Nanobody designs against an antibiotic biosynthesis monooxygenase

The target was an antibiotic biosynthesis monooxygenase from Candidatus Aeolococcus gillhamiae.

Target sequence: MAVAFLFEAEGADGSQYDEVMRGIGRAELDSDTPEGIISHIAGPTATGWRVVDVWESEEQAGRFYGSESFQKAASILPAMQQHSWQLHRLETYKAVRATGA

Starting nanobody, numbered sequentially along the chain: EVQLVESGGGLVQAGGSLRLSCAASGSLSSIVVMRWYRQAPGKQRELVASIFSDGSTDYVDSVKGRFTISRDNAENTLYLQMNSLKPEDTAVYYCWDVPYDNFFESYWGQGTQVTVSS

Here is the predicted structure of the unmutated complex.
């Protein structure tokens, strides 16, 4: 069953996010995509950083977030708030790349 | 807060066996993954074995076929069965976990010493 995760970190910024992504081999769009991920979106908030991940299953999400590579790379982040929910409906239209300029 | 307490270490002859235990203060059903790590004197801590909530397991190549990770949810206990022990397995063994309700809050035990004499 598809599941979404919201992660929020007060005081985190894009350079920390980029470092985490580099540490798990995802510095480039679509590189080293984890098994079962459907969508990954990330961006700044007024006070920190926010990520929303959508997965085919909770088990696949747990395998990734519990992986040694993720845990090691993410250790640089400040305290995170985490929330998840099962999806009633998921529609995706096309993949896009968010760029600064 | 989760506390992890390792036990079952000791001195054993090469070729012998030990079973390590890790008692968790929280329910194992709420845990994404549990792992055993080891650290020999003067070396970095290295991963030995992992068990995920779905029961799948992974091992470092040097222990495959000799070590078995398992868990008992009713006893809230993680195990490492270590067979055919070698002197290079000598280390302090640590258990570690991460819960489902926050993937960014991992926990370590204090360690149990395993010494394998030739």
């Amino acid at each position: 069953m598809a599941v979404a995760f919201l992660f929020e970190a007060e005081g985190a910024d894009g350079s920390q996010y980029d470092e985490v992504m580099r540490g798990i081999g995802r510095a480039e769009l679509d590189s080293d995509t984890p098994e079962g991920i459907i969508s990954h979106i990330a961006g700044p908030t007024a006070t920190g950083w926010r990520v929303v991940d959508v997965w085919e299953s909770e088990e696949q999400a747990g395998r990734f977030y519990g992986s040694e590579s993720f845990q090691k790379a993410a250790s640089i982040l400040p305290a995170m708030q985490q929330h998840s929910w099962q999806l009633h409906r998921l529609e995706t239209y096309k993949a896009v790349r968010a760029t600064g300029a | 807060e989760v506390q992890l307490v390792e036990s079952g270490g000791g001195l054993v002859q090469a070729g012998g066996s030990l079973r390590l235990s890790c008692a968790a203060s929280g329910s194992l059903s709420s845990i994404v993954v549990m792992r055993w790590y080891r650290q020999a004197p003067g070396k970095q801590r290295e991963l030995v074995a992992s068990i995920f909530s779905d029961g799948s397991t992974d091992y470092v190549d040097s222990v495959k076929g000799r070590f078995t990770i398992s868990r008992d949810n009713a006893e809230n206990t993680l195990y490492l069965q270590m067979n055919s022990l070698k002197p290079e397995d000598t280390a302090v063994y640590y258990c570690w976990d991460v819960p489902y309700d926050n993937f960014f809050e991992s926990y370590w035990g204090q360690g149990t010493q395993v010494t394998v004499s030739s």

All structures and outcomes here are model-based predictions, and none has been tested experimentally.

The first trial made the nanobody edit Phe103Arg, and interaction with the target was predicted to be strongly disfavoured. In CDR3, Phe103 had packed against target Phe5, Phe7, Tyr65 and Gln82, with backbone hydrogen bonds to Gln71 and Gln82. The variant could not be placed confidently, but a charge probably suited this largely aromatic patch poorly. The starting design stayed the parent, the best design so far.

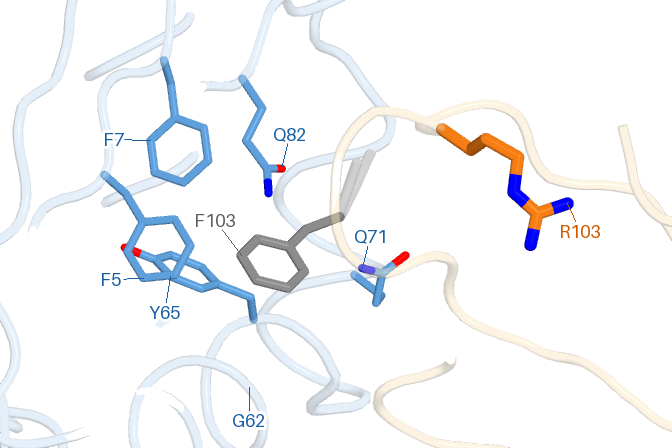
Phe103Arg overlaid on the parent's pose near target Phe5, Phe7 and Tyr65, with the old side chain gray, the new one orange and target residues blue. The close-ups each come from a single predicted structure, whose polar contacts are dashed; the discussion ignores those that don't recur across predictions.

Predicted affinity following Phe104Tyr turned out much lower. This neighbouring CDR3 ring had rested against target Phe7, Phe70, Ala74 and Met80. Tyrosine adds only a hydroxyl, which may have lacked room or a partner in these nonpolar surroundings, though no reliable pose emerged to show it.

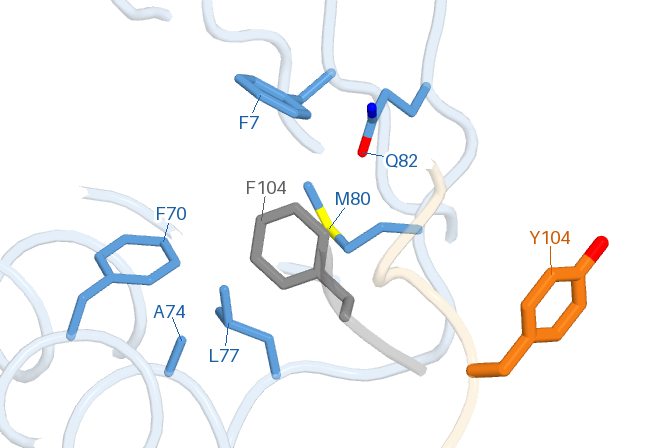
Phe104Tyr overlaid on the parent's pose near target Phe7, Phe70 and Met80.

The computed outcome for Phe103Met, compared with the parent, was a loss, though smaller than with arginine. Its binding geometry was uncertain. Methionine kept the hydrophobic character but presumably could not match a flat ring against target Phe5, Phe7 and Tyr65.

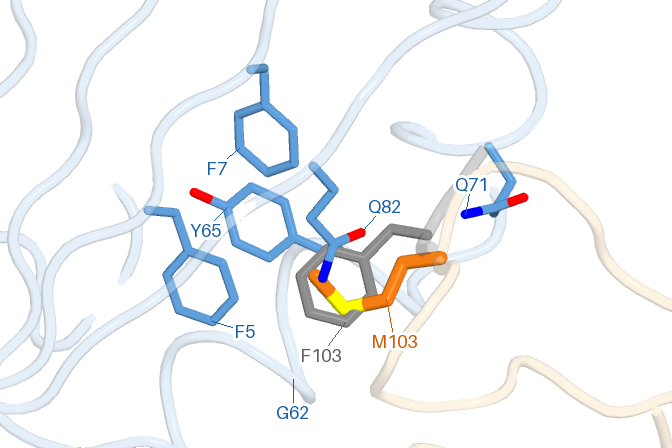
Phe103Met with target Phe5, Phe7 and Tyr65.

With Phe104Gln swapped in, the nanobody ended up a much weaker binder in the model, with no dependable pose. Like tyrosine, glutamine would bring a polar group toward target Phe7, Phe70 and Met80, and it also gave up the ring.

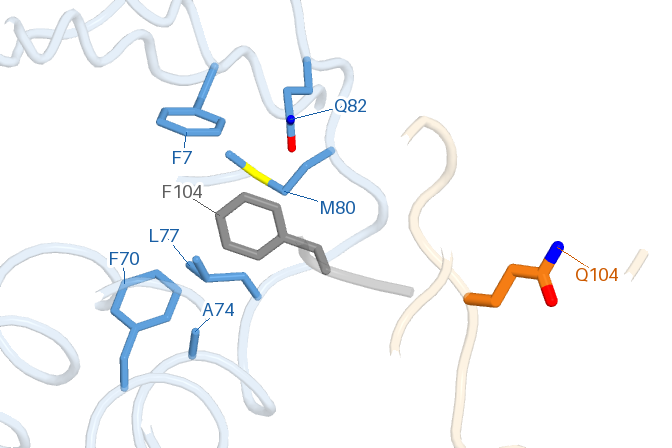
Phe104Gln overlaid on the parent's pose near target Phe7, Phe70 and Met80.

Together, Val32Ile, Phe52Val and Asp54Gly weakened predicted affinity. Val32 in CDR1 had touched target Gly62, while in CDR2 Phe52 had packed on target Arg63 and Asp54 had formed a salt bridge with it. Removing both ring and charge beside that arginine was a plausible cause, but the new contacts were unresolved and no edit was isolated.

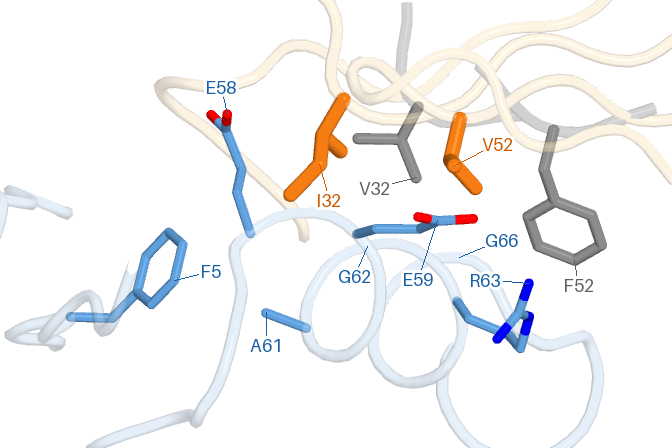
Phe52Val and Val32Ile with target Gly62, Arg63 and Gly66.

Under Val98Ala, the modelled interaction was strongly disfavoured, and the variant had no trustworthy placement. Val98 in CDR3 had only grazed target Gly66 and Gln71, so its contacts did not explain so large a loss. Its branched side chain may have supported the loop's shape.

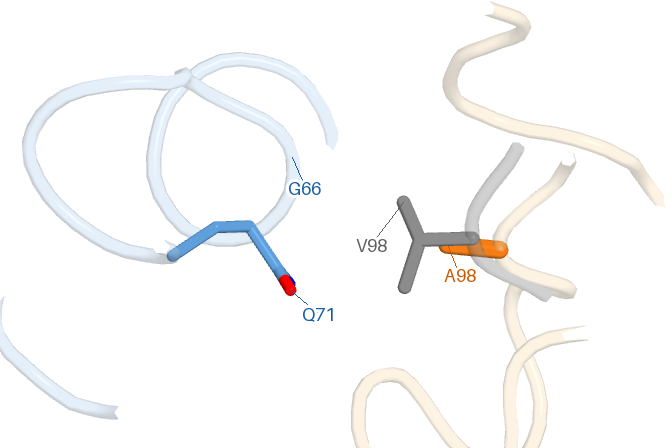
Val98Ala with target Gly66 and Gln71.

Computed affinity after Val98Ile, Asp101Asn and Phe104Met, all in CDR3, came out much lower. Val98 had made little contact, and Asp101 had only brushed target Gln82. Losing the well-packed Phe104 ring was the likeliest cause, given the earlier edits there, but the pose was uncertain and the three effects could not be separated.

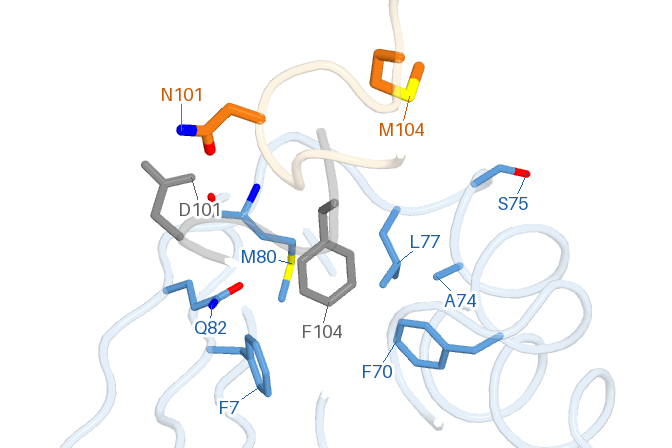
Phe104Met and Asp101Asn overlaid on the parent's pose near target Phe7, Met80 and Gln82.

For Asn102Asp, the predicted result against the parent was a loss. Asn102 in CDR3 had hydrogen-bonded to the backbone of target Met80. Aspartate has a similar shape but is charged and cannot donate a side-chain hydrogen bond, which may have mattered, although its contacts could not be established.

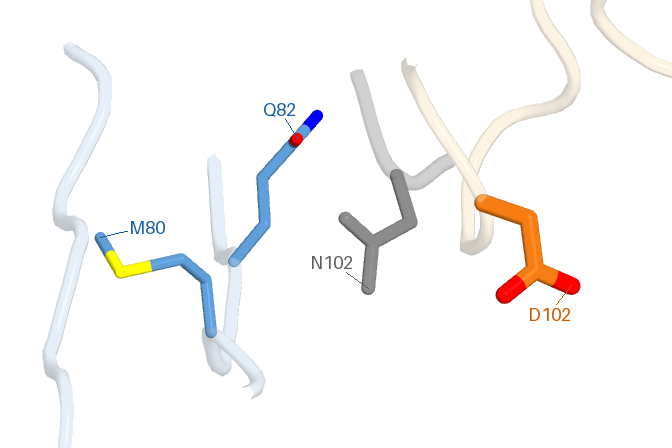
Asn102Asp overlaid on the parent's pose near target Met80 and Gln82.

Swapping in Val32Leu, Arg35Leu and Asp101Ser gave a weaker predicted binder that could not be positioned reliably. Val32 and Asp101 had made modest contacts, whereas Arg35 in CDR1 had hydrogen-bonded to the backbone of target Gly66 and lain against Ser67 and Glu68. Leucine could supply neither that bond nor a positive charge near the glutamate, though this trial alone could not assign the blame.

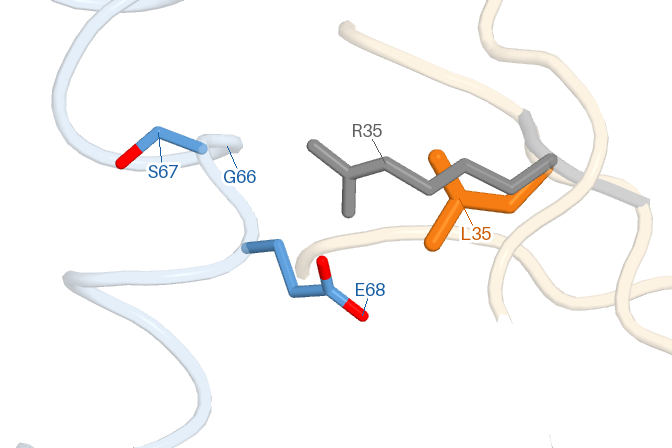
Arg35Leu overlaid on the parent's pose near target Gly66, Ser67 and Glu68.

Asp58Ala sharply weakened computed affinity and left the pose in doubt. This CDR2 aspartate had no steady contact with the target, so the contacts offered no explanation. The starting design remained the parent.

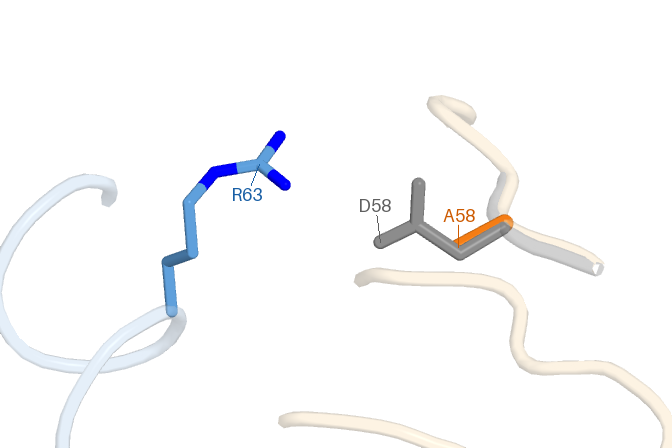
Asp58Ala overlaid on the parent's pose near target Arg63.

With Ser56Leu, interaction with the target was predicted to be strongly favoured. Ser56 in CDR2 had hydrogen-bonded to target Arg63, and leucine packed against that residue instead. Arginine has a hydrocarbon stretch beneath its charged tip, and covering it may have been worth more than a small polar bond that competed with water. This variant became the parent.

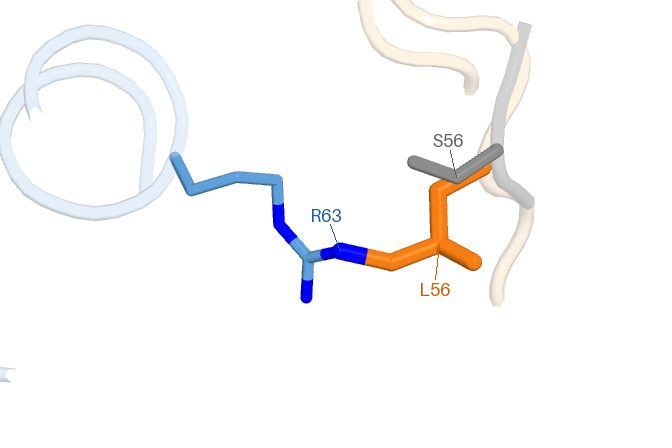
Ser56Leu with target Arg63.

Predicted affinity following Val32Leu was essentially unchanged. The longer side chain reached target Tyr65 and Gly66 as well as Gly62, while nanobody Tyr100 lost its packing on target Phe5. The wider contact brought no net benefit, and the edit was not kept.

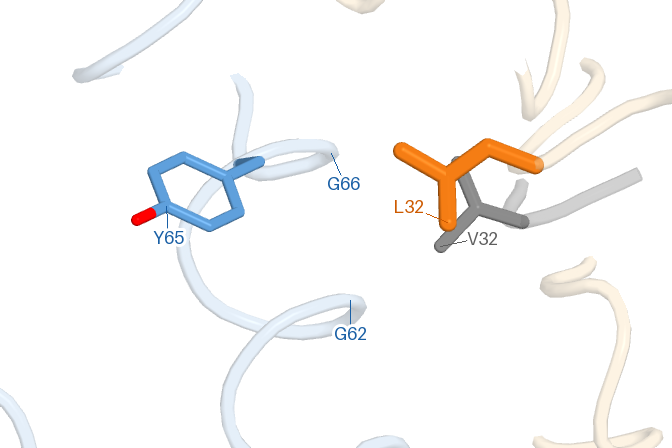
Val32Leu with target Gly62, Tyr65 and Gly66.

Measured against the parent in the model, Phe103Asn was a large loss, with no credible pose. A short polar amide was presumably unable to cover target Phe5, Phe7 and Tyr65. That fitted the arginine and methionine results, in which the hydrophobic replacement had cost less.

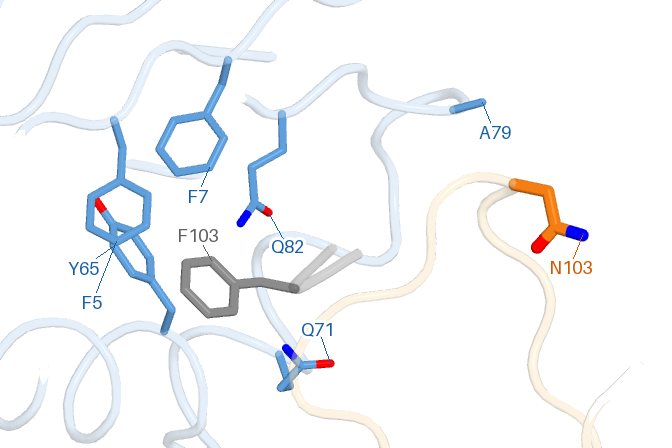
Phe103Asn overlaid on the parent's pose near target Phe5, Phe7 and Tyr65.

With Val33Leu, Asp54Glu and Asp101Tyr, the nanobody ended up a far weaker predicted binder. Val33 in CDR1 had packed on target Gly66. In this parent, Asp54 only skimmed target Glu59 and Arg63, and Asp101 only skimmed Gln82. All three side chains grew, so crowding was possible, but without a settled pose no single cause could be identified.

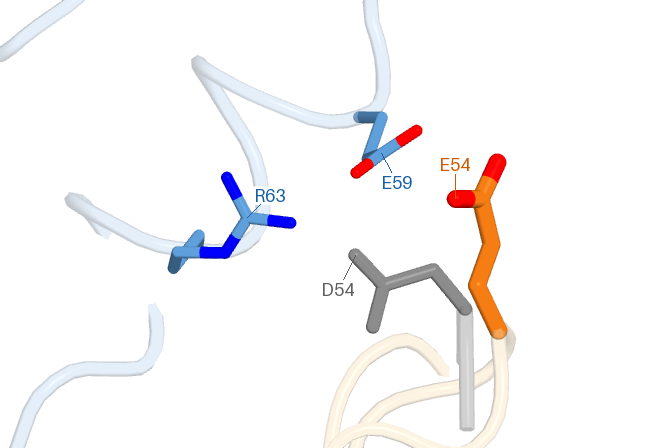
Asp54Glu with target Glu59 and Arg63.

The combination of Phe52Asp, Asp101Leu and Asn102Ser greatly weakened modelled affinity. Phe52 had covered target Gly62, Arg63 and Gly66, Asp101 had lightly touched Gln82, and Asn102 had bonded to the Met80 backbone. Giving up the ring and shortening the asparagine could each have hurt, but the edits were not separated and the new arrangement was uncertain.

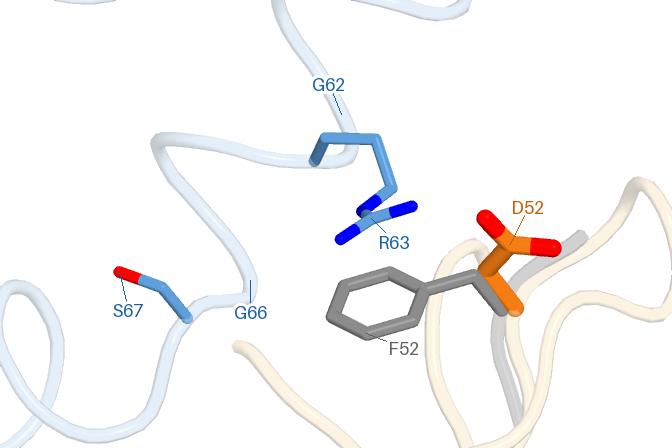
Phe52Asp overlaid on the parent's pose near target Gly62, Arg63 and Gly66.

Under Asp101Ser alone, the computed interaction was favoured. Serine, like aspartate, made only glancing contact with target Gln82, and nanobody Tyr100 lost its packing on target Phe5, so the contacts did not explain the gain. Removing a charge at the edge of the interface may have helped. Since Val32Leu alone had been neutral, the result also pointed to Arg35Leu as the cause of the earlier loss with those three edits, albeit on a different parent. Asp101Ser was carried forward alongside Ser56Leu.

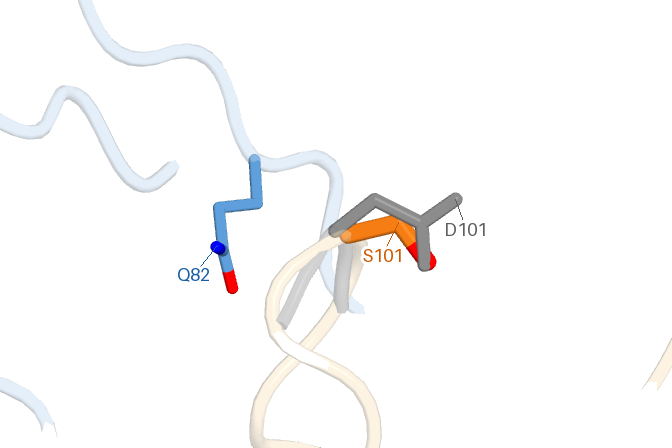
Asp101Ser with target Gln82.

Predicted affinity following Phe52Trp, Thr57Lys and Tyr100Lys turned out higher. Trp52 packed on target Arg63 and Gly66 as phenylalanine had, perhaps benefiting from its broader ring. Position 57 in CDR2 had no steady contact before or after. In CDR3, Lys100 kept the backbone hydrogen bond to target Gln82 but lost the tyrosine's packing on target Glu58. Elsewhere, framework Tyr37 gained a hydrogen bond to target Glu68, Ser101 gained a backbone bond to Gln82, and Asp54 stopped packing on target Glu59. No one edit could be credited, and all three were kept.

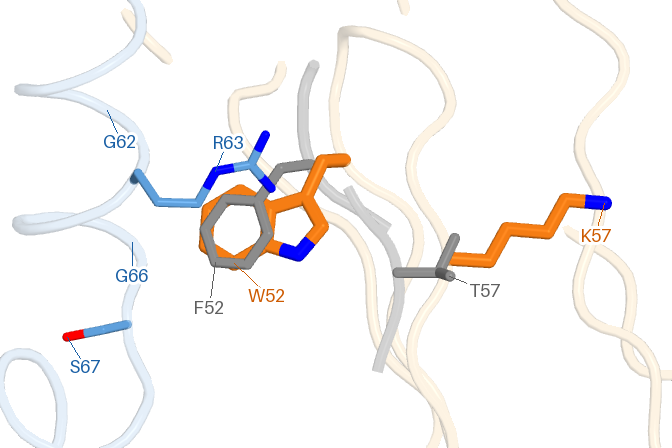
Phe52Trp and Thr57Lys with target Gly62, Arg63 and Gly66.

The best design thus carried Phe52Trp, Ser56Leu, Thr57Lys, Tyr100Lys and Asp101Ser. It was predicted to bind far better than the start, with a confidently modelled interface.

Final sequence: EVQLVESGGGLVQAGGSLRLSCAASGSLSSIVVMRWYRQAPGKQRELVASIWSDGLKDYVDSVKGRFTISRDNAENTLYLQMNSLKPEDTAVYYCWDVPKSNFFESYWGQGTQVTVSS

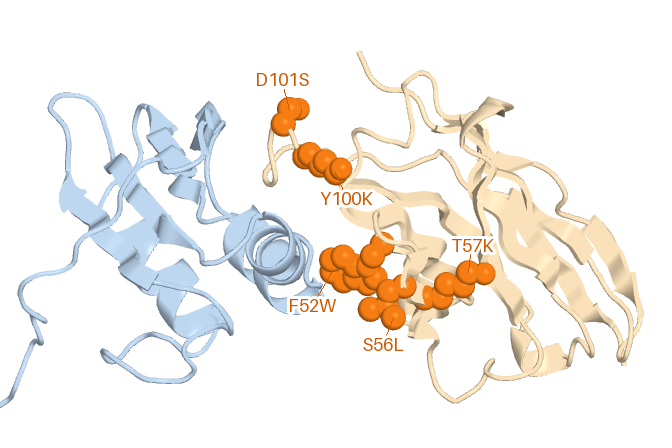
The whole final complex, with the target pale blue, the nanobody pale orange and side chains that differ from the start as orange spheres.

Overall, the predictions favoured phenylalanine at nanobody positions 103 and 104, against the hydrophobic patch formed by target Phe5, Phe7, Tyr65, Phe70, Ala74, Leu77 and Met80. Beside them, the final model paired Asn102 with the target Met80 backbone, and the backbone of nanobody residues 100, 101 and 103 with target Gln82. A small, neutral serine was preferred to aspartate at 101.

Around target Arg63, the predictions favoured an aromatic ring at nanobody position 52, a salt-bridging aspartate at 54 and leucine at 56, although Leu56 was not among the final model's main contacts. Along target Gly62 to Glu68, the best design kept valines at 32 and 33 for packing, and Arg35 and Tyr37 for hydrogen bonds. The predictions argued against replacing either CDR3 phenylalanine, especially with anything polar, against aspartate at 102, and against trimming Val98 or Asp58 to alanine, even though those two made little or no contact with the target.